Nanobody substitutions against a DUF551 domain-containing protein

The starting design was a 125-residue nanobody modelled against a DUF551 domain-containing protein from Phyllobacteriaceae. Structures and outcomes alike came from computed predictions of the interface, and nothing was measured.

Target sequence: MEPGVLPGVPSVHGGDEMAARQPIETAPKDGSKVTVYWKDSNGVINESIAQYRDAGWWTYIDSDTQKRVEPTSWRPTSEDSDDE

Starting design: DVQLVESGGGLVQPGGSLRLSCAASGFALSRALTGWFRQAPGKEREFIGAISGKKYKKYYADSEQGRFTISRDNSKNTLYLQMNSLRPEDTAVYYCAKIRSSYGGYFYVEMVDYWGQGTLVTVSS

Predicted structure:
Amino acid sequence: MEPGVLPGVPSVHGGDEMAARQPIETAPKDGSKVTVYWKDSNGVINESIAQYRDAGWWTYIDSDTQKRVEPTSWRPTSEDSDDE
Amino acid sequence: DVQLVESGGGLVQPGGSLRLSCAASGFALSRALTGWFRQAPGKEREFIGAISGKKYKKYYADSEQGRFTISRDNSKNTLYLQMNSLRPEDTAVYYCAKIRSSYGGYFYVEMVDYWGQGTLVTVSS
């Protein structure tokens, strides 16, 4: 247990991969938005911004509607995000 | 009129990195599905990845997971492909594409409305 280390705050890392992807089990469950990954039934890797609530991960399908997803990995969003 | 102009291709050694750019005009990247395909000599053009007009959604071909990153800069209306850990098998002409639509995660060449001219990437020692 690392009391000084918070999930979802990566160490400084080379910028060529934006930040190391981590297993979804280490992701913050406090409702913060993070970037998550999953492989869909077509074999395509999906990347989306999601947040944890109601015991699950939720991503947007439009501006006001969220959909539950089952991600396998995550990373912090803001390092190379063009989202905002 | 829609235009897509790729740049940044060149010769790189195996294990190297390269960043491709695609300057778009005639439409806003923030309102369109756009992405990258590549075509190696003697092979069919294949999907690499795409980014939706909504900034929360990206798609990648499974074979390229973790090595390639798509991004864009809306203020410059420019799409990027960051390629790391390059291998000789990545040698191809890389194309920027404006994609009409994709449902269920299918990214066929037939879904592409507009192609760029392509930029050659050669990975060789």
């Amino acid at each position: 247990m690392e009391p000084g280390v918070l999930p979802g705050v990566p160490s400084v890392h080379g910028g060529d991969e934006m930040a190391a992807r981590q297993p979804i089990e280490t992701a913050p469950k406090d409702g913060s938005k993070v970037t998550v990954y999953w492989k869909d039934s077509n074999g395509v890797i999906n990347e989306s911004i999601a947040q944890y609530r109601d015991a699950g991960w939720w991503t947007y399908i439009d501006s006001d509607t969220q959909k539950r997803v089952e991600p396998t990995s995550w990373r912090p969003t803001s390092e190379d995000s063009d989202d905002e | 009129d829609v235009q897509l102009v790729e740049s940044g291709g060149g010769l790189v050694q195996p294990g190297g990195s390269l960043r491709l750019s695609c300057a778009a005009s005639g439409f806003a990247l923030s309102r369109a599905l756009t992405g990258w395909f590549r075509q190696a000599p003697g092979k069919e053009r294949e999907f690499i990845g795409a980014i939706s007009g909504k900034k929360y959604k990206k798609y990648y071909a499974d074979s390229e997971q973790g090595r390639f990153t798509i991004s864009r800069d809306n203020s410059k209306n420019t799409l990027y492909l960051q390629m790391n850990s390059l291998r000789p098998e990545d040698t191809a002409v890389y194309y920027c594409a404006k994609i009409r639509s994709s449902y269920g995660g299918y990214f066929y060449v037939e879904m592409v409305d507009y192609w760029g001219q392509g930029t050659l990437v050669t990975v060789s020692s």

Numbering is sequential along each chain, with no antibody scheme. The binder's CDR2 lay along a target strand, where binder Lys58 and framework Tyr60 paired backbone to backbone with target Glu47 and Ile45. Binder Tyr56 rested on target Ile49, Tyr59 on target Val44 and Asn46, and Lys55 on target Glu84. Binder Lys54 hydrogen-bonded to the target Ile61 backbone, and binder Asp62 formed a salt bridge with target Lys39. From CDR3, Gly104 reached target Asn42 and Phe107 touched target Val44.

Step 1. When we introduced p.Lys58Ser, what we saw was looser predicted binding. Besides its backbone pairing, the lysine had lain against target Glu47 and formed a salt bridge with it. Serine lacks that reach and charge, a possible cause, although the variant could not be placed reliably.

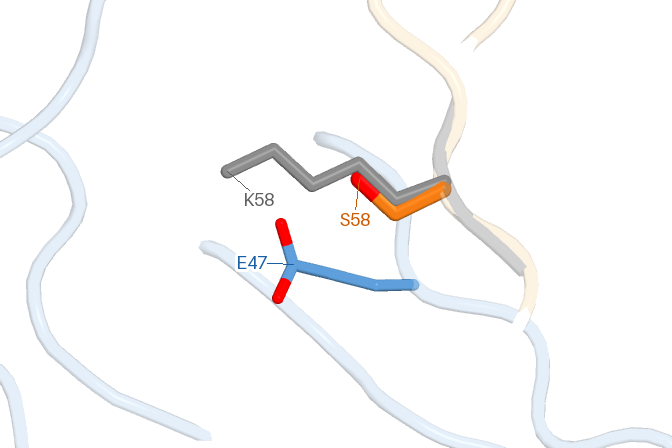
p.Lys58Ser laid onto the earlier pose, with the old side chain gray, the new one orange and target Glu47 blue. These views use one predicted model apiece and draw its polar contacts as dashes; the description keeps to bonds found in a majority of the models.

Step 2. Under p.Lys58His, predicted affinity for the target went down. Again no dependable pose emerged. Histidine is shorter than lysine and mostly uncharged, so it was probably a poorer partner for target Glu47. Binder Lys58 stayed.

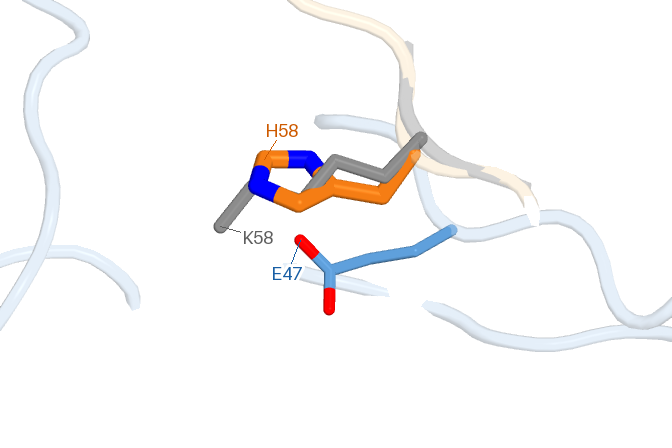
p.Lys58His laid onto the earlier pose, beside target Glu47.

Step 3. The substitution p.Lys57Asn amounted to a large upgrade to predicted binding and was carried forward. Lysine had touched and hydrogen-bonded to target Asn46, whereas asparagine bonded to target Ser48 and the target Tyr60 backbone. The pose shifted, and binder Tyr106 gained contact with target Val44. A short amide, able to donate and accept hydrogen bonds, seemed well suited to linking these two strands.

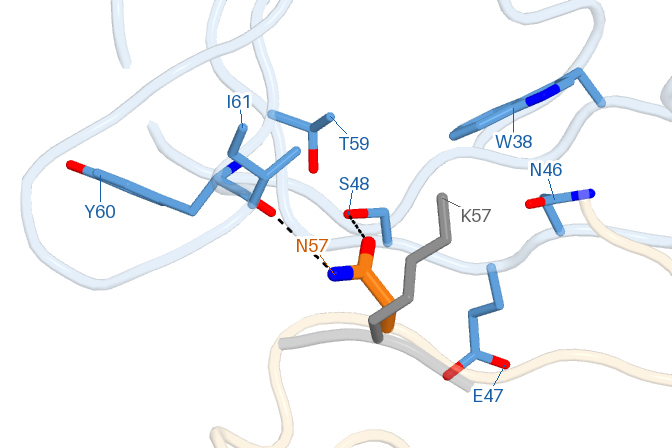
p.Lys57Asn among target Asn46, Ser48 and Tyr60.

Step 4. Against the best design so far, p.Tyr59Ile lost heavily on predicted binding. Tyrosine had covered target Val44 and Asn46, while the isoleucine variant had no trustworthy placement. Hydrophobic character alone apparently could not replace the broad ring.

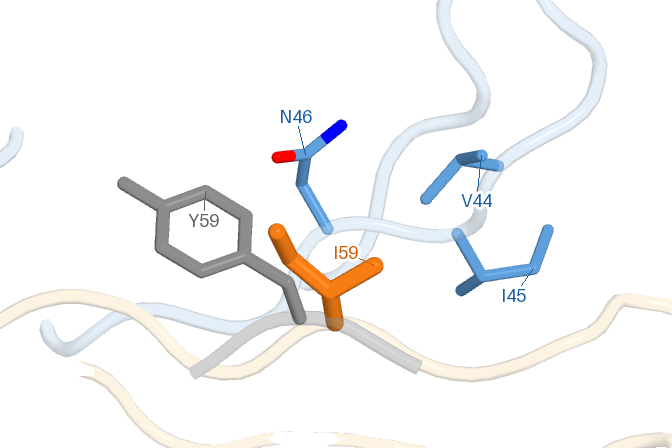
p.Tyr59Ile beside target Val44, Ile45 and Asn46.

Step 5. For this binder, p.Tyr106Ser was computed to be roughly binding-neutral. The CDR3 tyrosine had rested against target Asn42 and Val44, and serine hydrogen-bonded to that asparagine instead. The polar contact may have offset the lost packing. Tyrosine was retained.

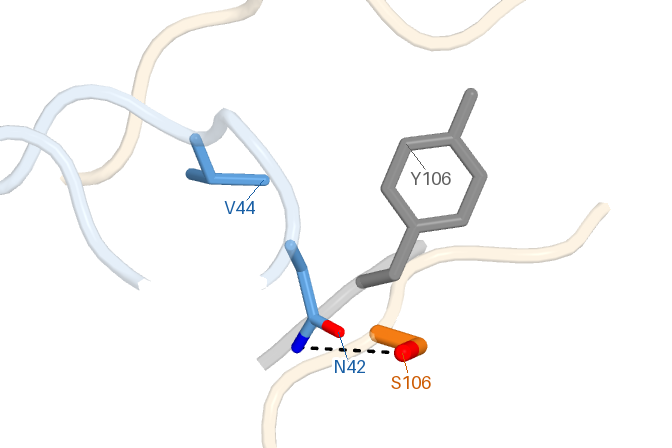
p.Tyr106Ser beside target Asn42 and Val44.

Step 6. Introducing p.Lys55Gly gave tighter predicted binding, and the substitution was kept. Lysine had by now only grazed target Asp82, and glycine only brushed target Asp62, so direct contacts did not explain the gain. The pose shifted, perhaps because glycine's flexibility let CDR2 settle differently.

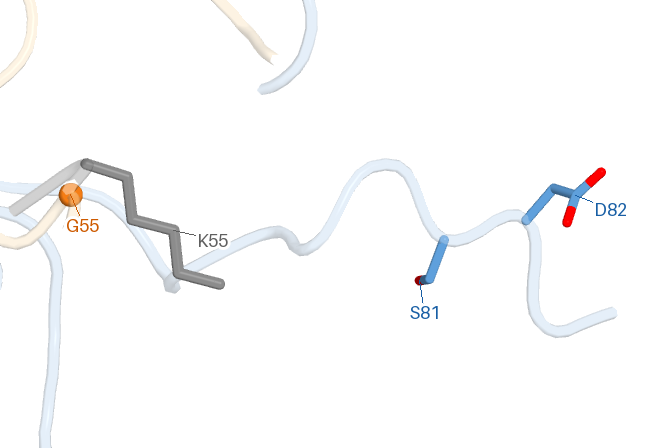
p.Lys55Gly near target Ser81 and Asp82.

Step 7. Under p.Tyr56His, modelled affinity fell. Binder Tyr56 had lain against target Tyr60 and Ile61 and hydrogen-bonded to target Asp64. In a shifted pose, histidine preserved the backbone pairing with target Ile49 and the contact with target Tyr60 but lost the others, probably through its shorter reach.

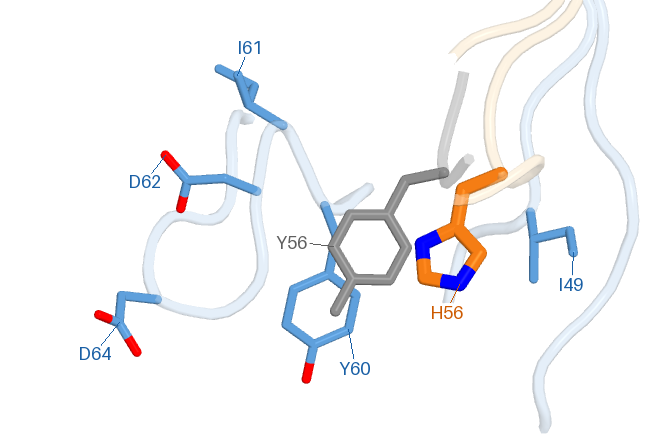
p.Tyr56His among target Ile49, Tyr60, Ile61 and Asp64.

Step 8. The substitution p.Ser52Arg read as a downgrade to predicted binding. This CDR2 serine had hydrogen-bonded to target Asp62. Arginine found no lasting contact despite its complementary charge, and the pose moved, suggesting that a long side chain fitted poorly.

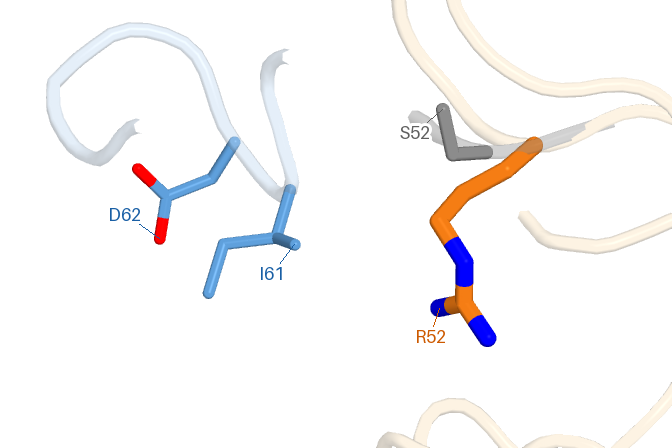
p.Ser52Arg near target Ile61 and Asp62.

Step 9. Against the best design so far, p.Ser52Lys was predicted to lose on binding. Lysine gave up the bond to target Asp62, instead touching target Ile61 and bonding to its backbone. As the pose shifted, binder Tyr56 lost its pairing with target Ile49, and binder Asn57 its bond to target Tyr60. Those losses probably outweighed the new contacts.

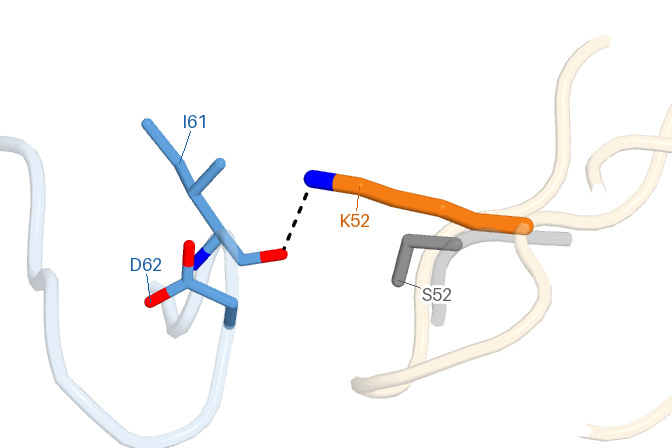
p.Ser52Lys beside target Ile61 and Asp62.

Step 10. For this binder, p.Ser52Tyr hindered modelled binding. Tyrosine merely skimmed target Ile61, and the bond to target Asp62 disappeared. New contacts from binder Asp62, Gly105 and Phe107 to target Ile45, Asn42 and Val44, respectively, apparently did not compensate. Serine stayed.

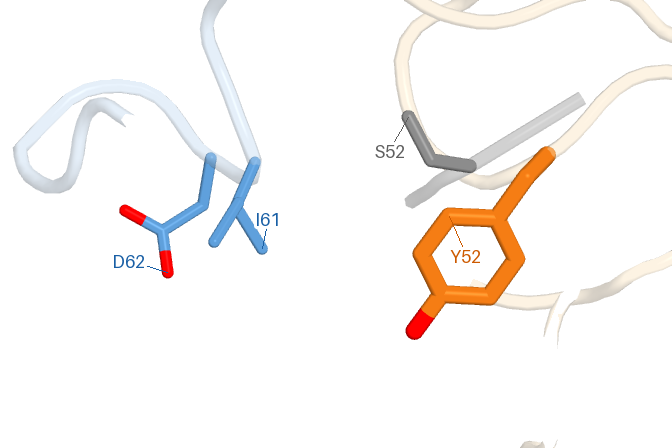
p.Ser52Tyr with target Ile61 and Asp62.

Step 11. When we introduced p.Asn57Gln, predicted binding loosened. Glutamine kept the hydrogen bond to target Ser48 but bonded to target Asn46 in place of the target Tyr60 backbone. The extra methylene presumably put the same amide in a less useful position.

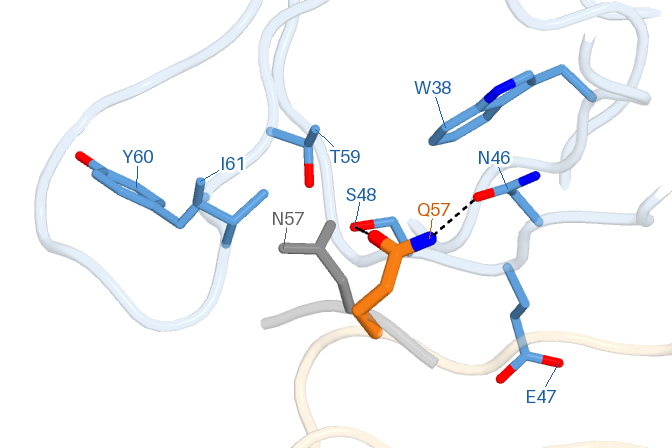
p.Asn57Gln among target Asn46, Ser48 and Tyr60.

Step 12. Under p.Asn57Arg, computed affinity dropped. Arginine leaned on target Trp38 and Ser48 in an altered pose, without asparagine's hydrogen bonds. Packing by a long, charged side chain seemed a poor exchange for them.

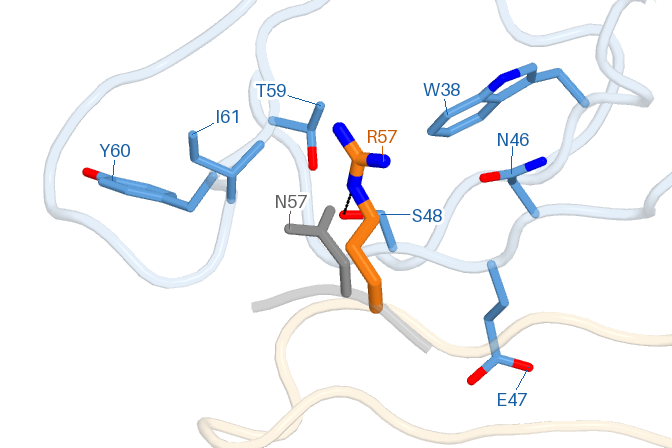
p.Asn57Arg among target Trp38, Ser48 and Tyr60.

Step 13. The substitution p.Tyr59Ser counted as a large downgrade to predicted binding. Serine hydrogen-bonded to target Asn46 but gave up the ring's packing there and on target Val44. Binder Lys58 lost its salt bridge to target Glu47, while binder Asp62 gained backbone pairing with target Gly43. Together with the isoleucine result, this suggested a need for the aromatic surface.

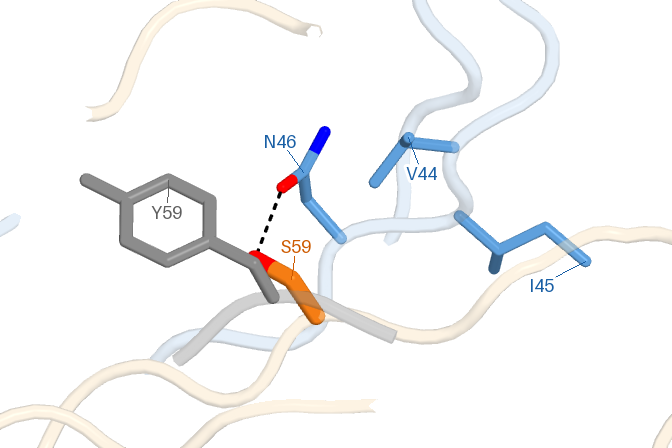
p.Tyr59Ser beside target Val44, Ile45 and Asn46.

Step 14. Against the best design so far, p.Arg31Asp roughly tied on predicted binding and was not kept. Neither residue at this CDR1 position touched the target consistently, which probably explained why reversing the charge mattered little. Elsewhere, binder Asp62 gained contact with target Ile45.

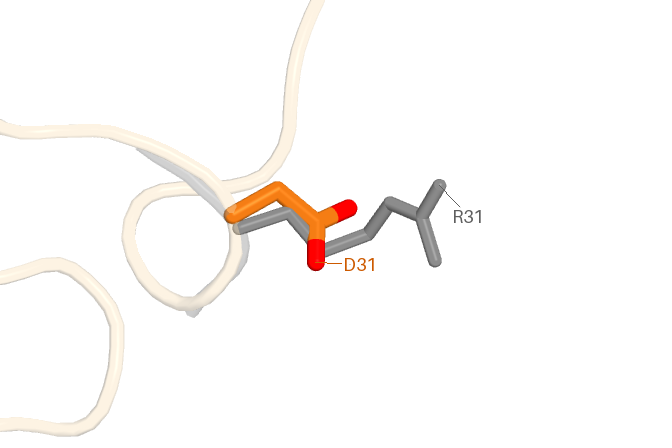
p.Arg31Asp, with no target residue close enough to be drawn.

Step 15. For this binder, p.Tyr56Arg hindered predicted binding. Arginine bonded to the backbones of target Ser63 and Glu84, abandoning tyrosine's contacts, including the pairing with target Ile49. Binder Lys54, Asn57 and Asp62 gained packing against target Glu84, Ile61 and Ile45, respectively. As with histidine, losing tyrosine's combination of ring and hydroxyl was a plausible cost.

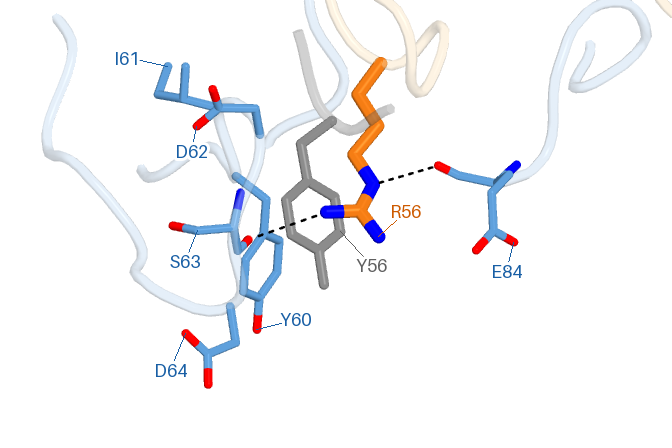
p.Tyr56Arg among target Tyr60, Ile61, Ser63 and Glu84.

Step 16. Introducing p.Asn57Tyr gave far looser predicted binding. The ring touched target Trp38, Thr59, Tyr60, Ile61 and Lys67 but made none of asparagine's hydrogen bonds. The pose moved, and binder Tyr56 traded its pairing with target Ile49 for a backbone bond to target Ser48. The added bulk appeared to disturb the strand alignment.

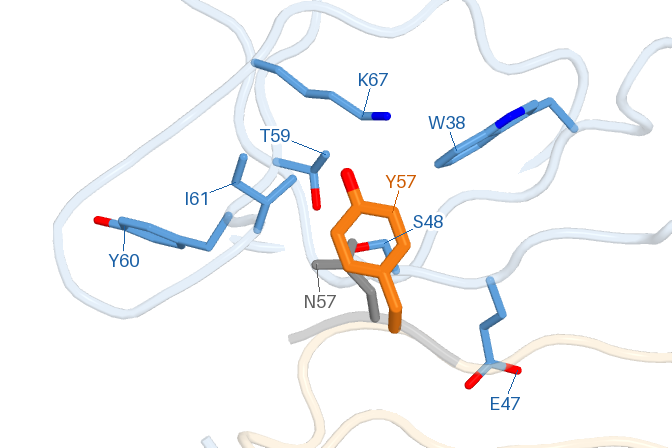
p.Asn57Tyr among target Trp38, Thr59, Tyr60, Ile61 and Lys67.

Step 17. Under p.Lys54Asn, predicted affinity rose sharply, and the substitution was carried forward. Lysine had touched target Asp62, bonded to it through the backbone and formed a salt bridge with target Asp64. Asparagine instead hydrogen-bonded to the target Tyr60 backbone, while binder Tyr56 gained packing and a hydrogen bond with target Lys33. These contacts may have been worth more than a salt bridge from a flexible side chain.

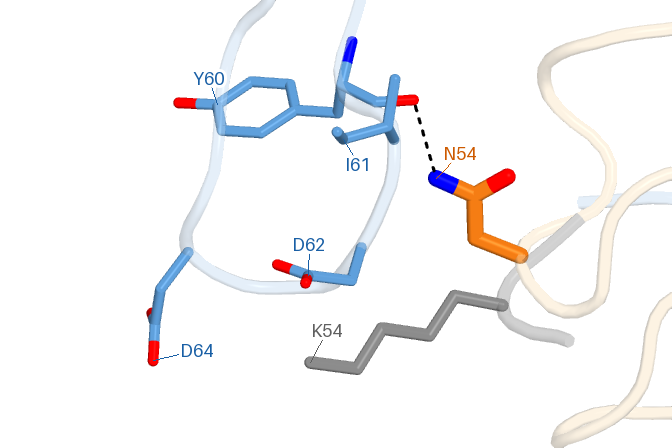
p.Lys54Asn beside target Tyr60, Asp62 and Asp64.

Step 18. The substitution p.Gly105Arg read as about neutral for predicted binding and was not adopted. The CDR3 glycine had lightly touched target Asp40, Asn42 and Val44. Arginine rested against target Asp40 without a salt bridge, and binder Asp62 met target Ile45, but this packing seemed to add little.

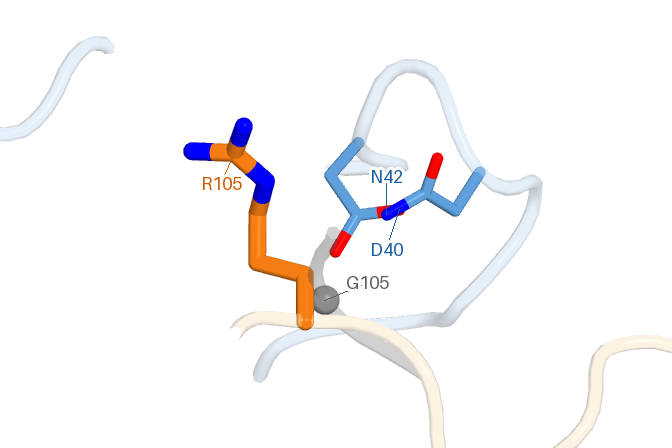
p.Gly105Arg beside target Asp40 and Asn42.

The best design overall carried p.Lys54Asn, p.Lys55Gly and p.Lys57Asn. It ranked far above the start in predicted binding, with a confidently modelled interface.

Final design: DVQLVESGGGLVQPGGSLRLSCAASGFALSRALTGWFRQAPGKEREFIGAISGNGYNKYYADSEQGRFTISRDNSKNTLYLQMNSLRPEDTAVYYCAKIRSSYGGYFYVEMVDYWGQGTLVTVSS

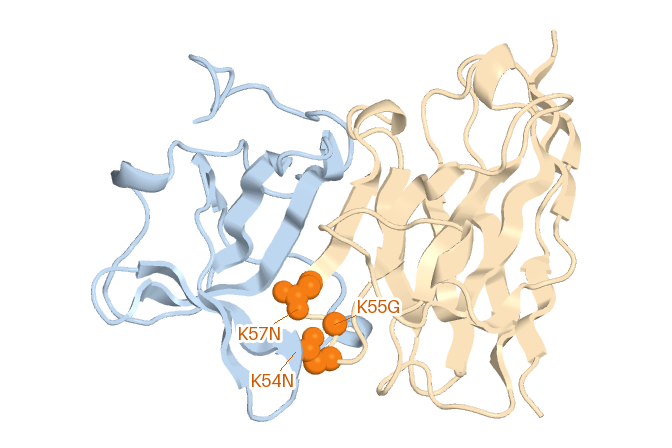
The final complex, with the target pale blue, the binder pale orange and side chains that differ from the start as orange spheres.

For this target, the predictions favored backbone pairing along its strand, with binder Tyr56, Lys58 and Tyr60 opposite target Ile49, Glu47 and Ile45. They preferred tyrosine at binder position 59, over target Val44 and Asn46, and at 56, finally against target Lys33, Ile49 and Tyr60. Lysine ranked best at binder position 58, although its side chain ended up lying against target Glu47 without the earlier salt bridge.

Around these, the predictions favored small binder residues: serine at 52, glycine at 55, asparagine at 54 for the target Tyr60 backbone, and asparagine at 57, which finally bonded to target Ser48 and Thr59. They disfavored long or bulky side chains at 52 and 57, lysine at 54 and 55 despite nearby target acids, and every tested replacement of the two CDR2 tyrosines at 56 and 59. The substitutions tried at binder positions 31, 105 and 106 made little predicted difference.